The starting design was a nanobody (VHH) modeled against a YmaF family protein from Clostridium, with its framework and CDR loops resting on a largely hydrophobic patch of strands and adjoining loops.

Target: MKQSQTNKRQTHNHEFQSSVDYVKDGEGMEHSHRIAGVTGPSIKDGQSHVHKVNIFIDTSSDHYHEISGTTVPALYINGRKHVHLLMGTTTYDDGHEHNYYLTTLVEDPTTMQKDNKY

Starting nanobody: EVQLLESGGGLVQPGGSLRLSCAASGFTSEPLYLSWVRQAPGKGPEWVSGIDESSGSTYYADSVKGRFTISRDNSKNTLYLQMNSLRAEDTAVYYCARLTLEEDGRFIVYRGQGTLVTVSS

Co-folded model of the target and the binder:
């Protein structure tokens, strides 16, 4: 999400890495796909917030799928940093779909050194 | 071996109630987040409700607010979902899910095998 036109600060997003569940493809081969990406910016949801995701997952067994969804509200760790859960089912391709359930990384992980003295 | 085992599903009429249970065993790390996820026939998984263990705050999807209540019994390591005023669209397999933070900093999500709830006359 672009925020340059409002003169507002950007909010934040989260990196995530995971994989989908193993299933058989259209030829009967067990397989999975890797998930990697970054969420969109935060979207208010009551007293919390969520993020949208729309990505491709990688090729396996000569096919790929897409993931599209919205995270659950923020999950705070020790009152400072937070993560989100993201779950759903991929697009239906090659005669099947995959389920996934993942967490994001914390927001802004590269500046944690200021807070915790790595 | 860690395990999450859901129970309490069944057939109910619209307007009825059910209470789902999720027994956890074998875990050495405390949970950060406990939740219920459902998957209706022909649809993807949908988050239903969760408890942030650090604050005790509970969260609900808009579709279930006011009808469902999530709770936990720490002494029995069991998560519950009280479902009232059930509707046909609540028909789904319900899974419990557990988020842990491991000592090495990894987040790990565990999910059970699910319990079927059918709301039909």
């Amino acid at each position: 999400m672009k925020q340059s036109q409002t003169n507002k600060r950007q909010t934040h997003n989260h990196e995530f890495q995971s994989s989908v569940d193993y299933v058989k493809d259209g030829e009967g081969m067990e397989h999975s796909h890797r998930i990697a990406g970054v969420t969109g910016p935060s979207i208010k949801d009551g007293q919390s917030h969520v993020h949208k995701v729309n990505i491709f997952i990688d090729t396996s067994s000569d096919h790929y799928h897409e993931i599209s969804g919205t995270t659950v509200p923020a999950l705070y760790i020790n009152g400072r940093k937070h993560v989100h859960l993201l779950m759903g089912t991929t697009t239906y391709d090659d005669g099947h779909e995959h389920n996934y359930y993942l967490t994001t990384l914390v927001e802004d992980p590269t500046t944690m050194q200021k807070d915790n003295k790595y | 071996e860690v395990q999450l085992l859901e129970s309490g599903g069944g057939l109910v009429q619209p307007g009825g109630s059910l209470r789902l249970s999720c027994a956890a065993s074998g875990f050495t790390s405390e949970p950060l987040y406990l939740s219920w996820v459902r998957q209706a026939p022909g649809k993807g998984p949908e988050w239903v409700s969760g408890i942030d263990e650090s604050s005790g705050s509970t969260y609900y999807a808009d579709s279930v607010k006011g009808r469902f209540t999530i709770s936990r019994d720490n002494s029995k390591n069991t998560l519950y979902l009280q479902m009232n005023s059930l509707r046909a669209e609540d028909t789904a397999v319900y899974y419990c899910a557990r988020l842990t933070l491991e000592e090495d900093g990894r987040f790990i999500v565990y999910r059970g095998q699910g319990t079927l709830v059918t709301v039909s006359s």

In the binder framework, Val37 lay against target Met87, Pro45 against target Gly88, Thr89 and Asn99, and Trp47 against target Val72, Pro73 and Met87. Tyr33 of CDR1 met target Leu75, while Phe107 of CDR3 covered target Ile77, Val83 and Thr103. Numbering is sequential along each chain, and residues belong to the binder unless assigned to the target. All structures and outcomes here were computed, not measured, and real binding may differ.

## Candidate 1

Due to Y33R + D52V, the predicted interaction was severely undermined. Tyr33 had packed against target Leu75, and Asp52 in CDR2 had grazed target Leu75 and Tyr76. The mutant could not be placed reliably, leaving no new contacts to interpret. A charged arginine may suit the leucine poorly, but neither mutation was tested alone.

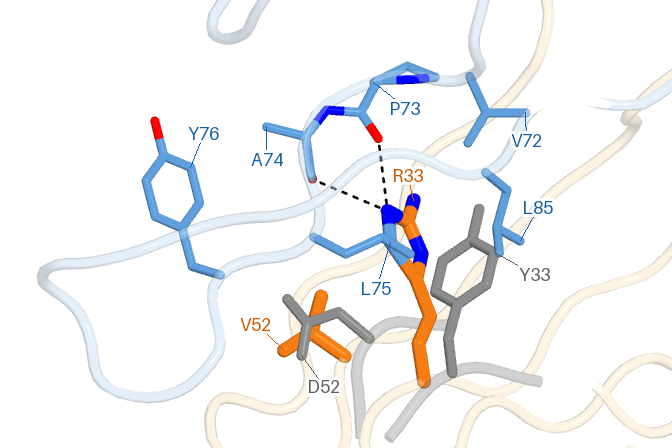
Y33R + D52V near target Leu75 and Tyr76, with old side chains in gray, new ones in orange and target residues in blue. Here and below, any dashes link polar atoms that lie close in one sampled model; some don't hold up in repeat predictions, and the text doesn't count them.

## Candidate 2

The expected effect of Y33F + F107I on affinity was negligible. Phe33 kept the contact with target Leu75, suggesting that the tyrosine hydroxyl was dispensable. The smaller Ile107 held target Val83 but no longer reached target Ile77 or Thr103. The starting design remained the current lead.

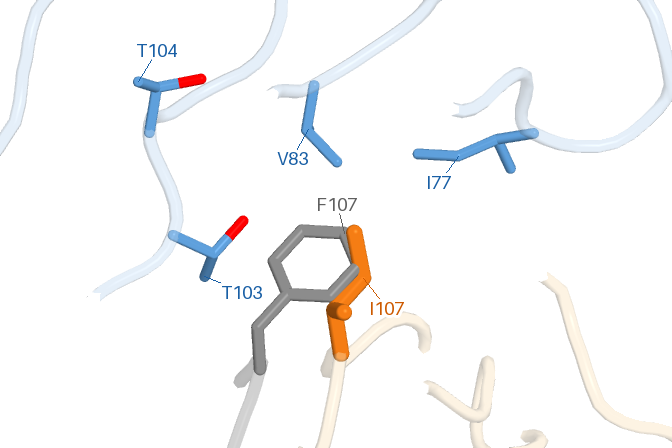
F107I beside target Ile77, Val83 and Thr103.

## Candidate 3

With E53W + I108S, the predicted affinity stayed about where it was. Neither position 53 in CDR2 nor position 108 in CDR3 made a persistent target contact before or after, which probably explains why such large changes in size and polarity were tolerated. Neither mutation was kept.

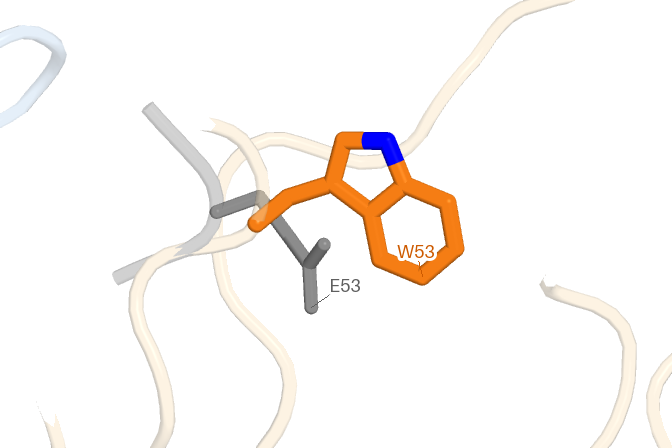
E53W, with the old binder overlaid on the new pose and no target residue near enough to draw.

## Candidate 4

Modeling suggested that, upon G56D + V109I, the binder gained affinity for the target. In CDR3, Val109 had only brushed target Leu85, whereas Ile109, one carbon larger, packed against target Leu85 and Tyr101. The Gly44 backbone also gained a hydrogen bond to target Thr89. Position 56 in CDR2 had no stable contact in either form, so fuller hydrophobic packing was a plausible explanation. This candidate became the current lead.

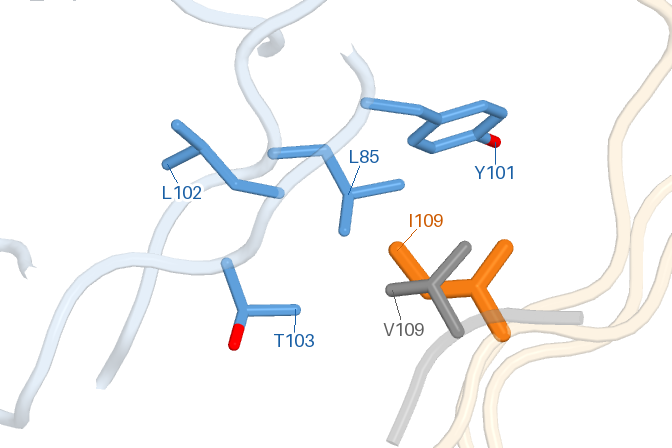
V109I beside target Leu85, Tyr101, Leu102 and Thr103.

## Candidate 5

Due to L32V + D52Y, the modeled interaction was weakened. Tyr52 replaced the aspartate's glancing contacts with packing on target Ala74, Leu75 and Tyr76 and a hydrogen bond to that leucine's backbone. Val32 in CDR1, like the leucine before it, only skimmed the target. Tyr33, however, lost its contact with target Val72, so the bulky newcomer may have disturbed its neighbor. Both mutations were dropped.

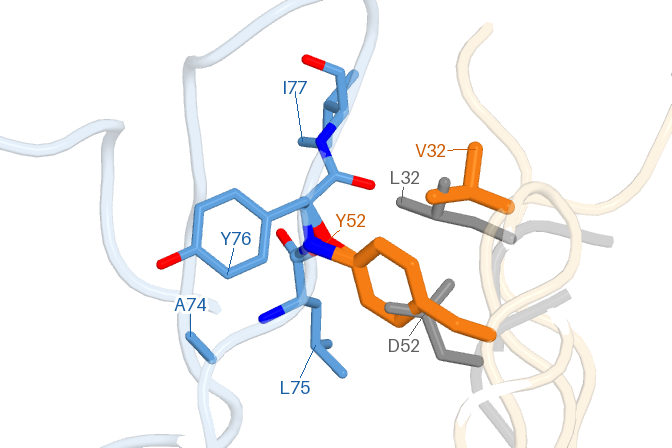
L32V + D52Y along target Ala74, Leu75, Tyr76 and Ile77.

## Candidate 6

The predicted effect of F107Y on affinity was detrimental. Tyr107 kept target Ile77 and reached target Val106, but gave up target Val83 and Thr103. In this pose, the added hydroxyl may have fitted poorly into the mostly nonpolar site that phenylalanine had occupied. The current lead was unchanged.

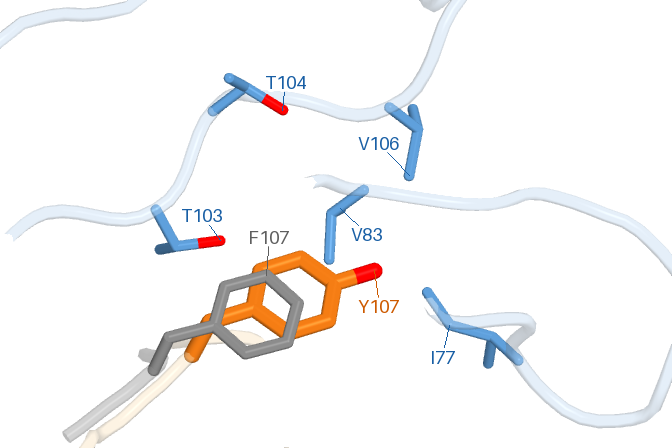
F107Y among target Ile77, Val83, Thr103 and Val106.

## Candidate 7

With E53T + I109V, the computed affinity fell. Position 53 again made no lasting contact, while the shorter Val109 retained target Tyr101 but lost target Leu85. This agreed with candidate 4 in suggesting that isoleucine's extra reach was useful in this pose, and Ile109 stayed.

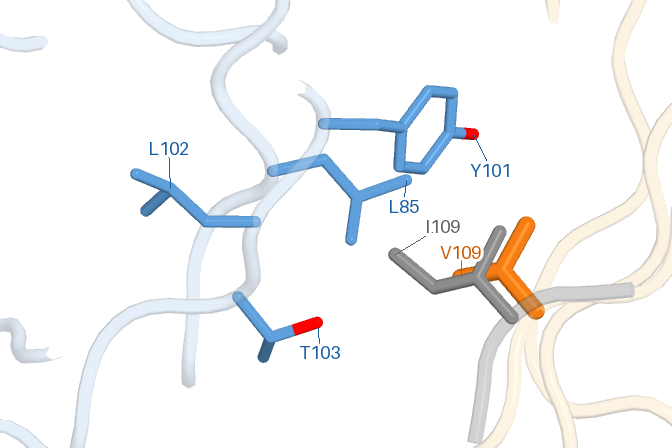
I109V beside target Leu85 and Tyr101.

## Candidate 8

Modeling suggested that, upon Y33D + S54F, the binder roughly retained its affinity. Tyr33 in the current lead touched target Val72, Leu75 and Leu85, of which Asp33 kept only Leu75. In CDR2, Ser54 had scarcely reached target Tyr76, whereas Phe54 lay against target Tyr76, Asn78 and Gly79. The gain may have offset the loss, and the pair was not adopted.

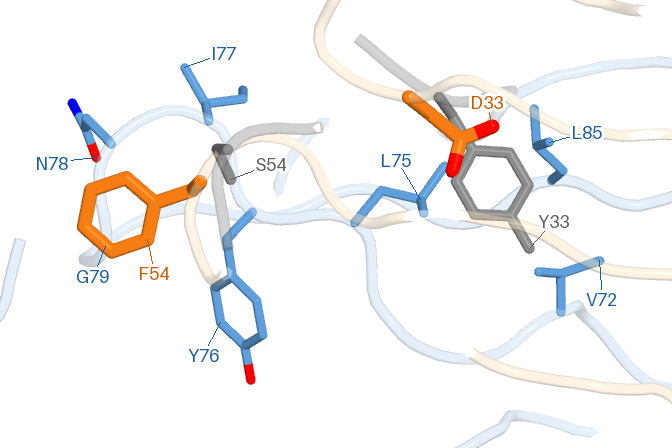
Y33D + S54F near target Val72, Leu75, Tyr76, Asn78 and Leu85.

## Candidate 9

Due to Y33V + F107Y, the predicted interaction was reinforced. The binder shifted, with Val33 keeping only target Leu75 and Tyr107 leaving the phenylalanine's site for target Leu105 and Val106. Leu32 settled onto target Ile77, and Tyr59 of CDR2 moved from target Pro73 to Leu75. Trp47 also left target Pro73, and Gly44 lost its hydrogen bond to target Thr89.

Because F107Y alone had been unfavorable, the smaller residue at 33 probably allowed a pose that suited Tyr107. Both mutations entered the current lead.

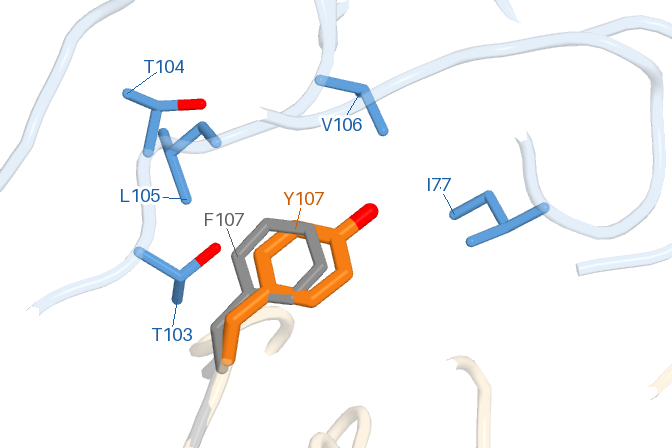
F107Y near target Ile77, Leu105 and Val106, with the old binder overlaid on the new pose.

## Candidate 10

The expected effect of V33Y + D52M on affinity was unfavorable. Tyr33 added target Leu85 to its contacts, and Met52 packed on target Leu75 where aspartate had only skirted target Tyr76, Ile77 and Asn78. The pose moved again, restoring the Gly44 hydrogen bond but separating Val37, Tyr59 and Leu99 from target Tyr101, Leu75 and Thr103, respectively. Added bulk seemed to cost packing elsewhere, and the pair was rejected.

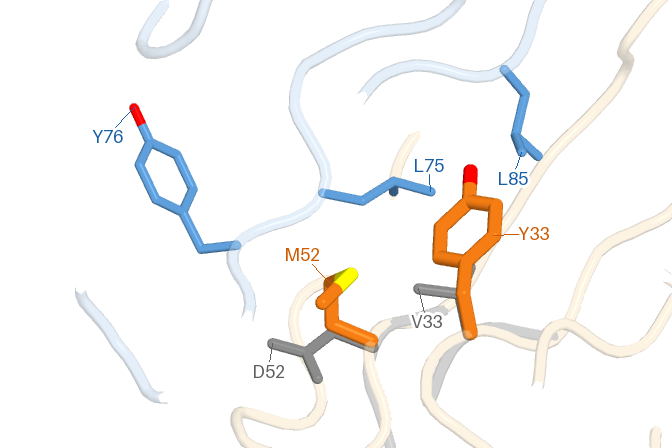
V33Y + D52M near target Leu75, Tyr76 and Leu85, with the old binder overlaid on the new pose.

## Candidate 11

With Y107L + I109V, the modeled affinity declined. Leu107 made only faint contact with target Thr103, Thr104 and Leu105, whereas tyrosine had packed on target Leu105 and Val106. Val109 traded light contacts with target Leu85 and Tyr101 for packing on target Thr103. Loss of the broad aromatic ring was the likelier cause, and the current lead stood.

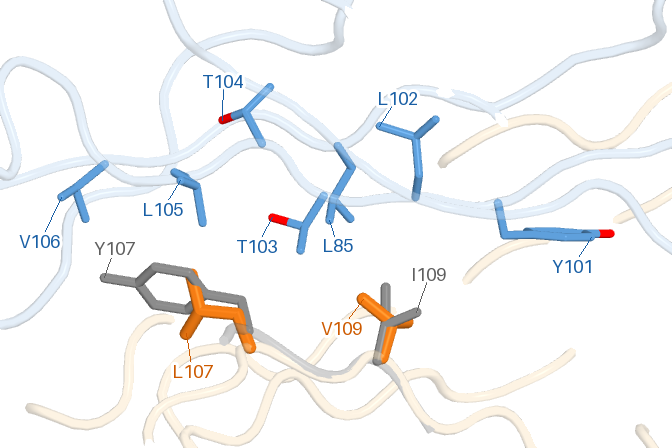
Y107L + I109V beside target Tyr101, Thr103, Leu105 and Val106.

## Candidate 12

Modeling suggested that, upon D52N, the binder gained a great deal of affinity. Local contacts did not explain this, since Asp52 had grazed target Tyr76, Ile77 and Asn78, and Asn52 grazed only the first. Farther away, framework Gln39 gained a hydrogen bond to target Asn99, and Arg111 a salt bridge to target Asp21. Removing a negative charge at nearly constant size may have let the whole binder seat better. This became the current lead.

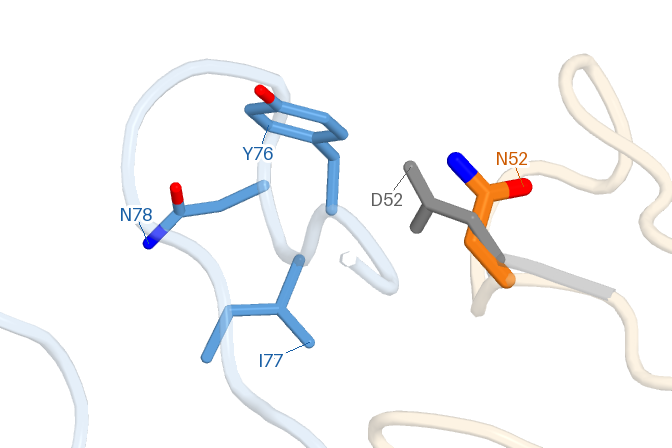
D52N beside target Tyr76, Ile77 and Asn78.

## Candidate 13

Due to N52D + I109V, the computed interaction was greatly weakened. Residue 52 still only brushed target Tyr76, but Tyr59 lost its hydrogen bond to that residue's backbone. Val109 kept target Thr103 and lost target Leu102, while Tyr107 gained target Ile77. Given candidate 12, the restored charge was the main suspect. Neither reversion was kept.

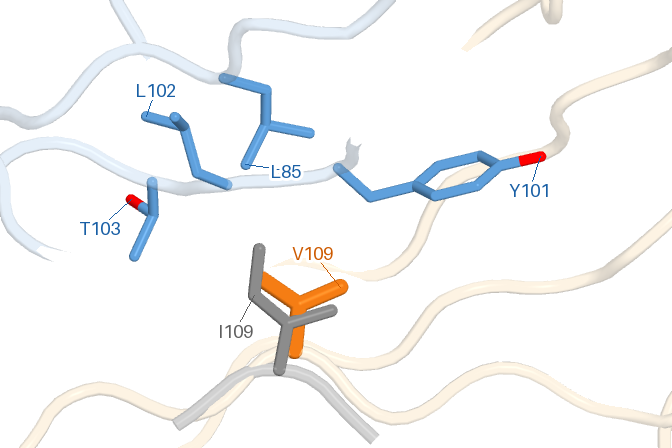
I109V near target Leu102 and Thr103.

## Candidate 14

The predicted effect of Y107D on affinity was strongly detrimental. Tyr107 had rested on target Thr103 and Leu105, and Asp107 reached only the threonine. A short, charged side chain probably could not replace the ring's cover of the leucine and would be costly to withdraw from water. Tyr107 was retained.

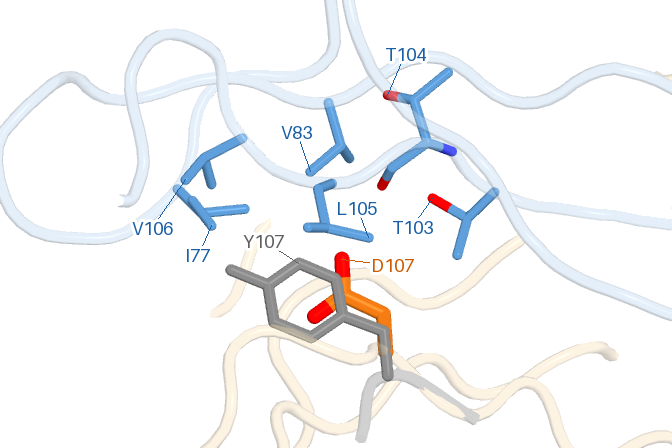
Y107D among target Ile77, Thr103, Leu105 and Val106.

## Candidate 15

With Y59Q + Y107F, the expected affinity fell sharply. Gln59 still touched target Leu75 but lacked the hydrogen bond to the target Tyr76 backbone, and Gln39 lost its bond to target Asn99. Meanwhile, Phe107 added target Val83 and Val106, Trp47 regained target Pro73, and Asn52 bonded to the target Tyr76 backbone. The lost bonds may have outweighed these gains, although the two mutations were not separated. Both were discarded.

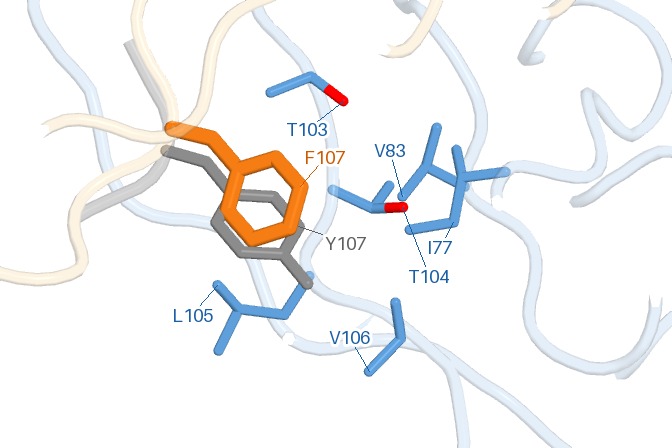
Y107F beside target Val83, Thr103, Leu105 and Val106.

## Candidate 16

Modeling suggested that, upon V33Y + N52F, the binder lost much of its affinity. Tyr33 reached target Leu85 as well as Leu75, and Phe52 packed on target Leu75 instead of skimming target Tyr76. Leu32 lost target Ile77, and Ile109 exchanged target Thr103 for Tyr101. As in candidate 10, two large residues here appeared to unsettle other contacts, and neither was carried forward.

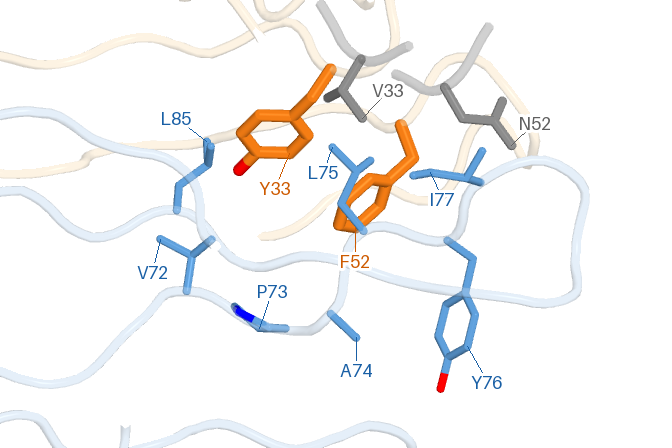
V33Y + N52F around target Leu75, Tyr76, Ile77 and Leu85.

## Candidate 17

After L32I + I109L, the predicted interaction was essentially undisturbed. Ile32 preserved the contact with target Ile77. Leu109 kept target Leu102 and exchanged target Thr103 for Leu85 and Tyr101, while Tyr107 also left that threonine. Both sites seemed to accept a differently branched hydrophobic residue, but the current lead was not replaced.

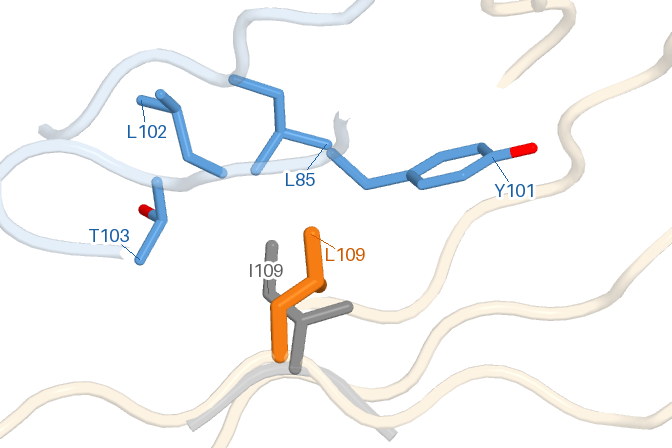
I109L beside target Leu85, Tyr101, Leu102 and Thr103.

## Candidate 18

No appreciable effect on affinity was expected from S35V + I109V. In CDR1, Val35 lightly touched target Leu75 and Leu85, where serine had brushed only the latter. Val109 kept target Leu102 and Thr103 and added target Tyr101. Binder Leu32 and Leu101 gained target Tyr118, and Asn52 bonded to the target Tyr76 backbone. The pair was not adopted, but the tolerance of Val109 further implicated Asp52 in candidate 13.

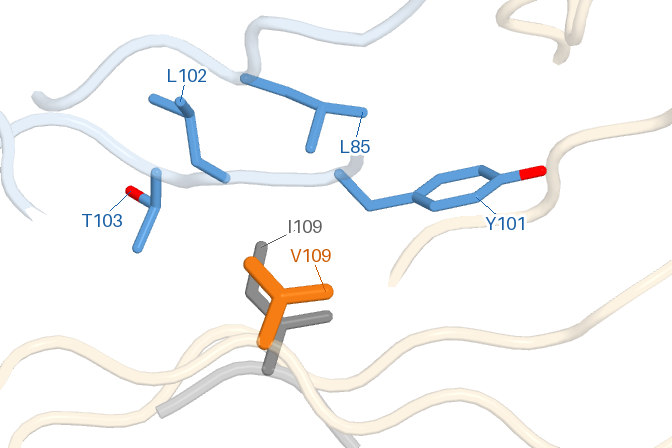
I109V near target Tyr101, Leu102 and Thr103.

## Final design and target preferences

Candidate 12 was the best design overall, carrying Y33V + D52N + G56D + F107Y + V109I, and was predicted to bind far better than the starting nanobody.

Final nanobody: EVQLLESGGGLVQPGGSLRLSCAASGFTSEPLVLSWVRQAPGKGPEWVSGINESSDSTYYADSVKGRFTISRDNSKNTLYLQMNSLRAEDTAVYYCARLTLEEDGRYIIYRGQGTLVTVSS

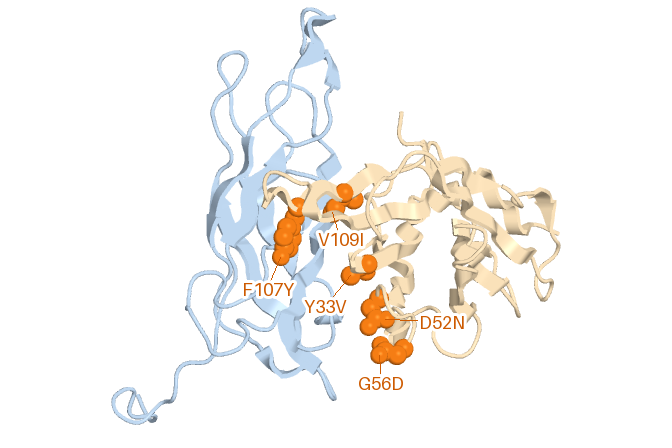
The final complex, with the target in pale blue, the binder in pale orange and side chains that differ from the start as orange spheres.

The final interface was modeled with confidence, and the framework carried much of it. Val37, Pro45 and Trp47 packed around target Met87, Gln39 hydrogen-bonded to target Asn99 and Tyr101, and Arg111 engaged target Asp21 and Tyr101. None of these framework positions was varied.

Along target Leu75 to Ile77, the predictions favored leucine or isoleucine at binder position 32, a compact valine at 33, a neutral asparagine at 52, and a tyrosine at 59 that could both pack and bond to the backbone. Along target Tyr101 to Leu105, they favored an aliphatic residue at 109, most consistently isoleucine, and an aromatic ring at 107, with tyrosine helping only alongside Val33. Positions 53, 56 and 108 offered no steady contact. Once the binder had shifted, the predictions argued against aspartate at 52 or 107, removal of the ring at 107, and bulky residues at 33 and 52 together, even where these added local contacts.